The target is a ketosteroid isomerase-like protein from Streptomycetaceae.

Target sequence: MHSINFNEGTTMSASVIQFFYEAMKSQDPAALATSLADDVVIAEPSALPYGGTTTSRDEFFQKVPGWLNQFSTWQFVEGEIFGDGDRLAGLWSAVFTAHASGETFRYQQFERYEVRGRAISKVDVYQSDTQGLIDFFKKNGPAW

Starting minibinder sequence: SSDRSLVLAVIRMALSQVDRNPRGMRNSIEFAAERFPSAGDYIRDIDLESLDAEELRRVAEEVLRMVEAQQ

This is the structural model for those sequences.
């Protein structure tokens, strides 16, 4: 006799996103890399210095964290996951700290996900305060 | 192989933050060594815990070359 289950078959896709958030929080490169498909498509807001679409995990790592890590430290704060299956999204917050100035900037970003197997295959990124990020990067990062 | 692509991504990501995350870099070198015998042989006699960030970067770059060279 089984206990009552509401969503026994839906947790796999949402658990991939949960693992992704844990990997970001732990700052473990192997965990982060395994959470993403090798051909993951990530679309960043075009107004950002790293804006546009990358079509592989390696391209994304070089373009986005690779650029940001040159002048700043990034720390995941918290995230919420919405939906499951083919309707997956999340909202998370993080803090940048500029190396030279010590200035911090806290922000949120919303993401729509697609999952393939145990890895994220697509991320569409939306910013709550794109101008705030631009201002922080203009002040603290290299010209672009 | 699929392991090659994954390990390359791991090492490159760790390199981008080695100054502020040496633990992540050491873990990533070990991740590569577990999957690629040439990298395992290379680091066998290296005490990764004793290395500073510049030394870790040099070891990681050699491991990266070894993984890139695999068929």
């Amino acid at each position: 006799m089984h206990s009552i289950n509401f969503n026994e078959g839906t947790t796999m896709s949402a658990s991939v996103i949960q693992f992704f958030y844990e990997a970001m929080k732990s700052q473990d490169p192997a965990a982060l890399a395994t959470s993403l498909a090798d051909d993951v498509v990530i679309a960043e807001p075009s107004a950002l210095p790293y804006g546009g679409t990358t079509t592989s995990r390696d391209e994304f790592f070089q373009k986005v964290p690779g650029w940001l890590n040159q002048f700043s430290t990034w720390q995941f704060v918290e995230g919420e996951i919405f939906g499951d299956g083919d309707r997956l999204a999340g909202l998370w917050s993080a803090v940048f700290t500029a190396h030279a100035s010590g200035e911090t900037f806290r922000y949120q970003q919303f993401e729509r996900y697609e999952v393939r197997g145990r890895a994220i295959s697509k991320v569409d990124v939306y910013q709550s305060d794109t101008q705030g990020l631009i201002d922080f990067f203009k002040k603290n990062g290299p010209a672009w | 192989s699929s392991d090659r692509s994954l390990v390359l991504a791991v090492i490159r990501m760790a390199l981008s933050q080695v100054d502020r995350n040496p633990r992540g870099m050491r873990n990533s070198i070990e991740f590569a060594a577990e999957r690629f015998p040439s990298a395992g042989d290379y680091i066998r006699d290296i005490d990764l815990e004793s290395l500073d960030a510049e030394e870790l970067r040099r070891v990681a770059e050699e491991v990266l070359r070894m993984v890139e060279a695999q068929q």

Every structure and every effect on binding reported here comes from computation, not from experiment.

## Variant 1: L6W

L6W is predicted to be strongly unfavorable for binding compared with the starting design, which serves as the reference. Binder L6, in helix 1, rests against target A33 and R57. With tryptophan there, the binder cannot be placed reliably on the target, which suggests that the double ring is too bulky for the site. L6 stays.

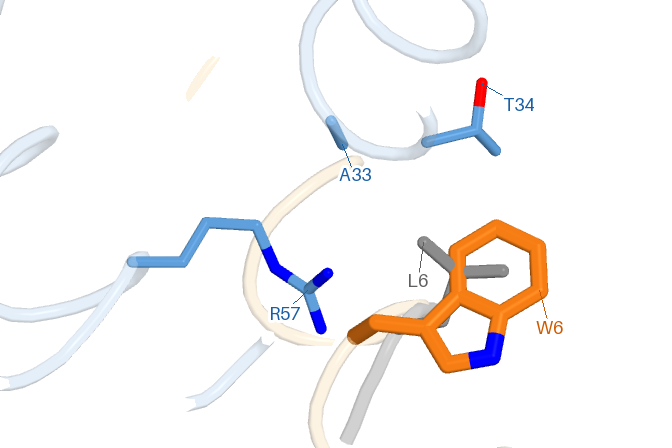
L6W overlaid on the earlier pose, with the old side chain in gray, the new one in orange and target A33, T34 and R57 in blue. Throughout, dashed lines are the polar contacts of just the one model drawn; some don't hold up in repeat predictions, and the text doesn't count them.

## Variant 2: A14E

The predicted affinity with A14E trails that of the reference by a wide margin. Binder A14, in helix 1, only grazes target P29, and the glutamate variant has no dependable binding mode. A long, charged side chain probably fits poorly beside the nonpolar proline ring. The reference keeps A14.

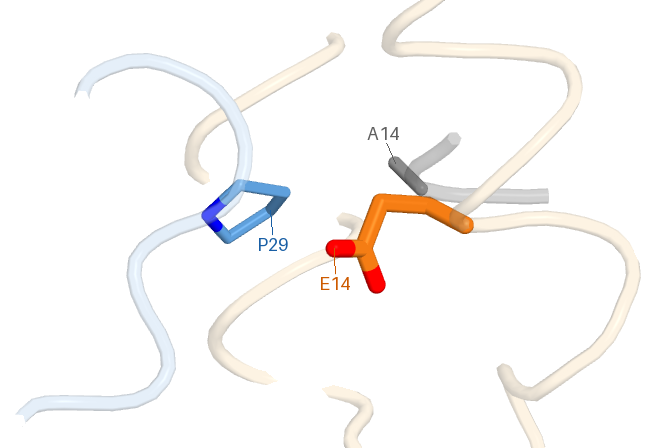
A14E beside target P29.

## Variant 3: F31N

According to the structural model, F31N greatly decreases binding to the target. Binder F31 extends from helix 2 to cover target A30, whereas asparagine leaves the binder's placement uncertain. A small polar amide is presumably a poor replacement for a ring lying over a methyl group. The substitution is dropped.

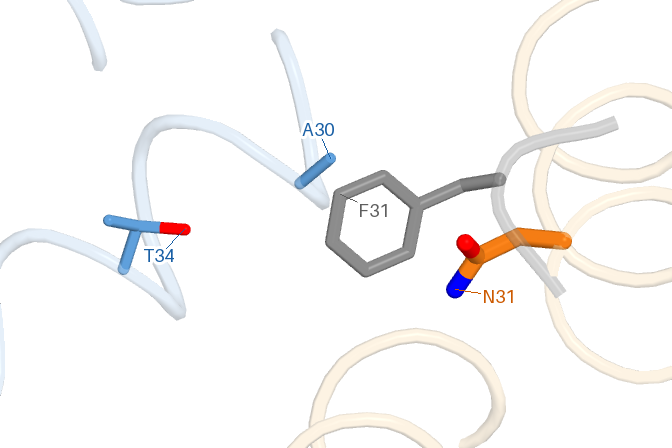
F31N with target A30 and T34.

## Variant 4: L6N

Relative to the reference, L6N is expected to bind worse. Binder N6 still lies against target R57 and adds a hydrogen bond to it, but the leucine's contact with target A33 is gone. The new polar bond apparently does not repay the lost hydrophobic packing, and L6 is retained.

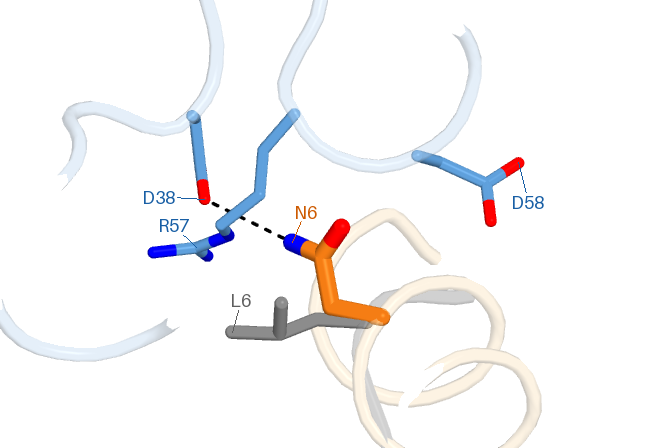
L6N near target D38, R57 and D58, with the old binder overlaid on the new pose.

## Variant 5: S16G

Outcome for S16G: the modelled binder is likely tighter than the reference. Binder S16, in helix 1, hydrogen-bonds to target N69, while glycine makes no lasting contact. Next door, binder Q17 now settles against target Q27. That gain may outweigh the lost bond, although the contacts at position 16 do not themselves explain the result. S16G is carried forward in the new reference.

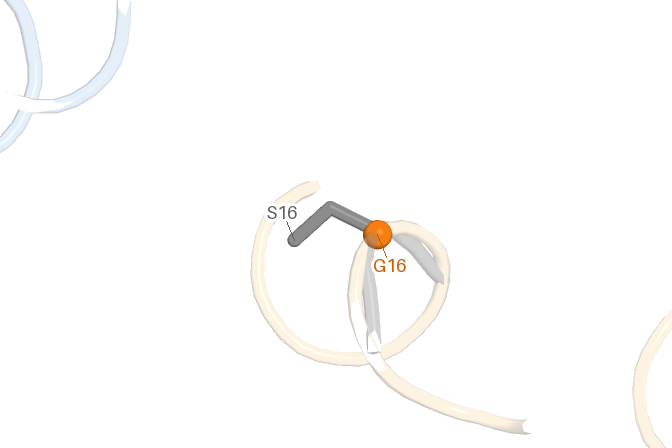
S16G, with the old binder overlaid on the new pose and no target residue near enough to draw.

## Variant 6: N21S

The change is N21S, and the predicted hold on the target is much looser. Binder N21, in a loop, hydrogen-bonds to the backbone of target S26 and Q27. Serine merely brushes target S26, probably because it is too short to make the amide's bonds. A new contact between binder V18 and target T73 does not rescue the variant, so N21 stays.

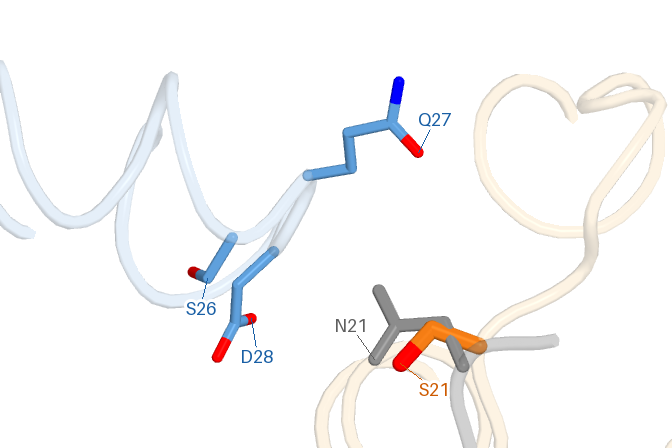
N21S alongside target S26, Q27 and D28.

## Variant 7: S5K

S5K is computed to be unfavorable for binding. Binder S5, in helix 1, has only glancing contact with target D58 and Q62. Lysine lies against target D58 but forms no salt bridge, despite the opposite charges. The contacts give no clear reason for the decline. The reference is unchanged.

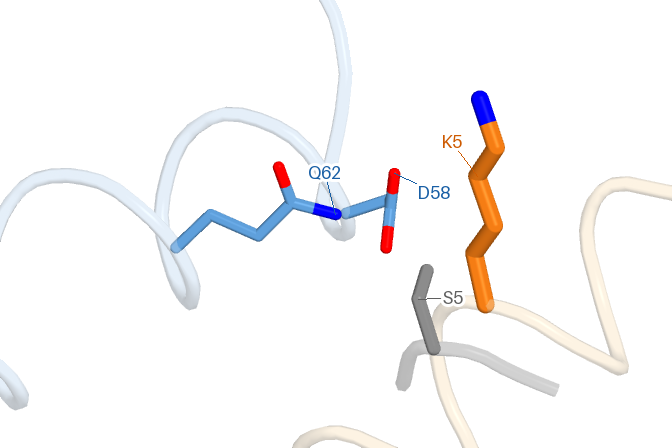
S5K with target D58 and Q62.

## Variant 8: S2H

The modelled affinity with S2H falls short of that of the reference. Binder S2, in the N-terminal loop, skims target D58, and histidine skims both D38 and D58 of the target. The larger side chain gains no firm interaction, and such faint contacts leave the loss unexplained. S2 is kept.

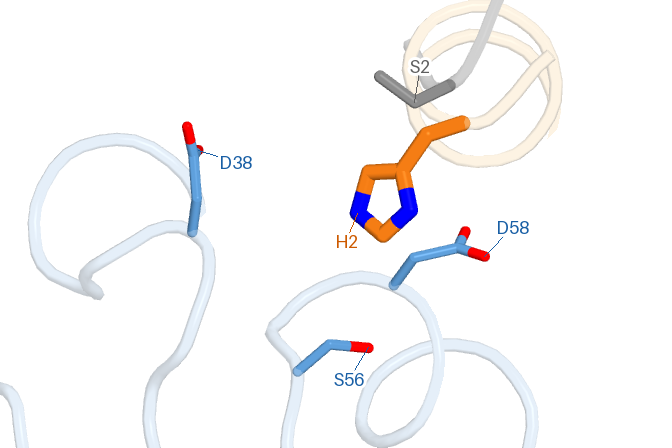
S2H near target D38, S56 and D58.

## Variant 9: F31L

In the structural model, F31L sharply decreases binding. In the current reference, binder F31 spans target A30 and A33, while leucine reaches only A30. Hydrogen bonds from binder Q17 and N21 to the backbone of target Q27 and S26, respectively, also disappear. Taken with F31N, this suggests that hydrophobicity alone is insufficient and that the breadth of the ring matters. Leucine is not adopted.

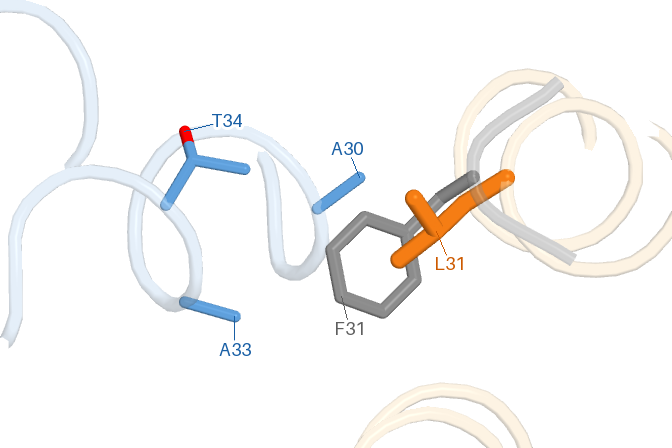
F31L with target A30, A33 and T34.

## Variant 10: Q17E

Compared with the reference, Q17E is predicted to bind far worse. Binder Q17, in helix 1, leans on target Q27 and hydrogen-bonds to its backbone, while glutamate hardly meets that residue. The two side chains are similar in shape, but a carboxylate cannot donate a hydrogen bond, a plausible cause of the loss. Q17 remains.

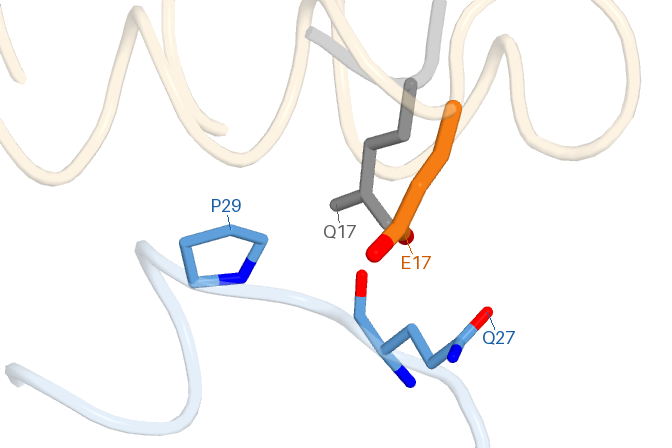
Q17E beside target Q27 and P29.

## Variant 11: N27V

Outcome for N27V: the modelled binder is likely much looser than the reference. Binder N27, in helix 2, sits against target D28 and hydrogen-bonds to it. Valine has no donor in its side chain and only grazes target D28 and A30.

Elsewhere, binder L6 loses its contacts with target D58 and F61, and binder Q17 its bond to target Q27. Binder R12 gains a salt bridge to target D58, and binder R23 a bond to the backbone of target S26. The spread of these changes suggests that the binder shifts into a poorer position. N27 is retained.

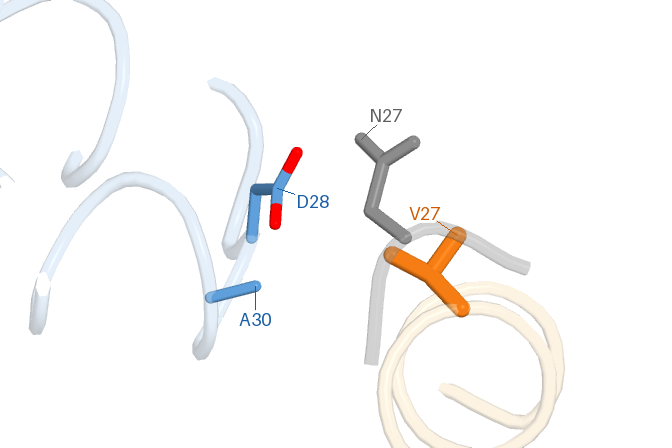
N27V with target D28 and A30.

## Variant 12: L6E

The change is L6E, and the computed hold on the target is far looser. In the reference, binder L6 nestles against target R57 and F61, and its backbone hydrogen-bonds to target D58. With glutamate, no trustworthy complex emerges. Although target R57 is positive, the cost of burying a charge near target F61 and the acidic D38 and D58 may dominate. L6 stays.

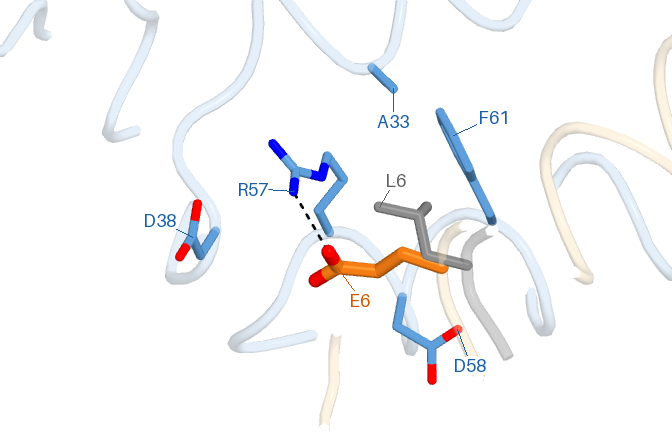
L6E among target A33, D38, R57, D58 and F61.

## Variant 13: S28N

S28N is predicted to be highly unfavorable for binding. Binder S28, in helix 2, makes only light contact with target P29 and A30, yet the asparagine variant has no well-defined position on the target. There may be too little room for a larger side chain, though the contacts cannot confirm this. The substitution is dropped.

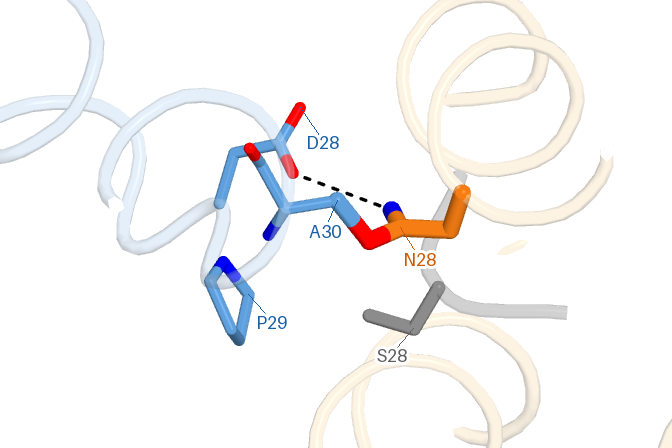
S28N next to target D28, P29 and A30.

## Variant 14: F31Y

The predicted affinity conferred by F31Y far exceeds that of the reference. Like phenylalanine, binder Y31 covers target A30 and A33. The backbone of binder S5 gains a hydrogen bond to target Q62, while binder Q17 loses its packing against target Q27 but keeps its hydrogen bond.

Tyrosine preserves the ring that asparagine and leucine lack. Its hydroxyl has no identified partner, so the local contacts do not explain the size of the gain, and a small adjustment of the whole binder may contribute. F31Y joins S16G in the reference.

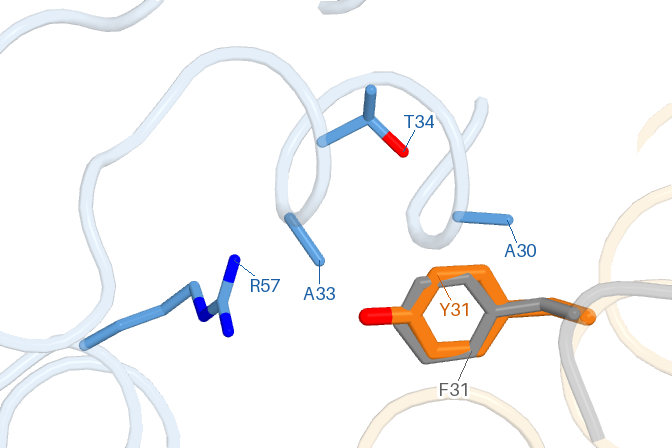
F31Y with target A30, A33, T34 and R57.

## Variant 15: L6A

According to the model, L6A greatly reduces binding to the target. Alanine scarcely reaches target R57 and gives up the leucine's contacts with target F61 and D58. Binder S5, V10 and Q17 also lose interactions with target Q62, F61 and Q27, respectively.

New contacts do not compensate: binder S2 meets target D38, and binder R23 forms a salt bridge with target D28 and a bond to the backbone of target S26. Together with the tryptophan, asparagine and glutamate results, this points to a site suited to a medium-sized hydrophobic side chain. L6 is kept.

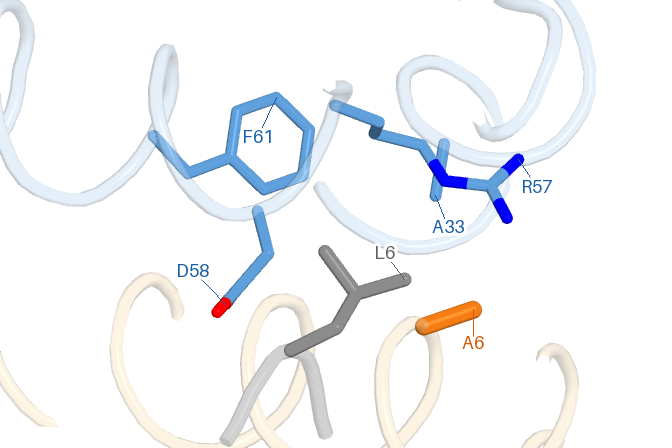
L6A among target A33, R57, D58 and F61.

## Variant 16: G24A

Relative to the reference, G24A is expected to bind better. Binder G24, in helix 2, has no persistent contact, whereas the methyl group of A24 rests on target D28. It probably fills a small gap, and alanine's greater preference for helices may also steady this segment. G24A is carried forward.

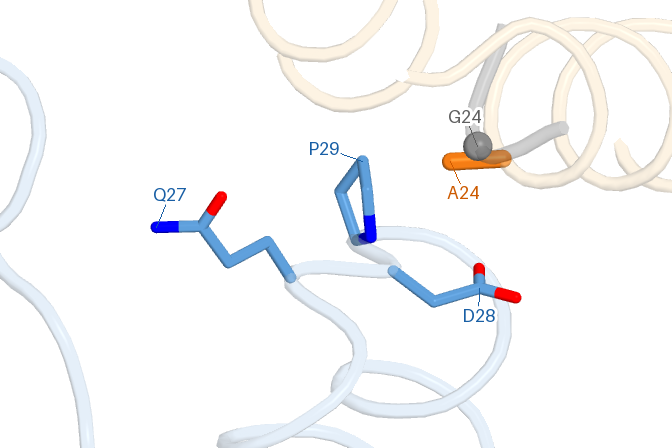
G24A beside target Q27, D28 and P29.

## The resulting design

The best design overall is S16G+F31Y+G24A. It is predicted to bind far better than the starting design, and its interface is modelled with confidence.

Final sequence: SSDRSLVLAVIRMALGQVDRNPRAMRNSIEYAAERFPSAGDYIRDIDLESLDAEELRRVAEEVLRMVEAQQ

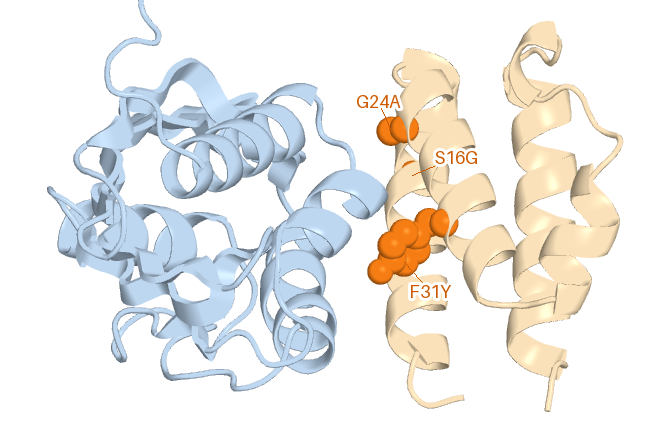
The whole final complex, with the target in pale blue, the binder in pale orange and the side chains that differ from the start as orange spheres.

## What the target wants from a binder

The predictions favor a hydrophobic face over target P29, A30, A33, F61 and P65. Binder L6, A9, V10 and M13 supply it from helix 1, although only L6 is probed by substitution. Leucine is preferred there over the larger, smaller, polar and acidic alternatives tried. On helix 2, binder position 31 needs an aromatic ring across target A30 and A33, with tyrosine ahead of phenylalanine.

Beside this patch, the predictions favor neutral amides at binder Q17, N21 and N27, which hydrogen-bond to the target stretch from S26 to D28. Binder R20 adds a bond to target Q27. Small residues suit the nearby binder positions: alanine at 14 and 24, glycine at 16 and serine at 28.

The models argue against glutamate at binder positions 6, 14 and 17, against giving up the amides or the ring, and against lysine at 5, histidine at 2 or asparagine at 28. A position with little contact is not necessarily free to grow, and a new hydrogen bond or salt bridge may not repay the contacts lost along with it.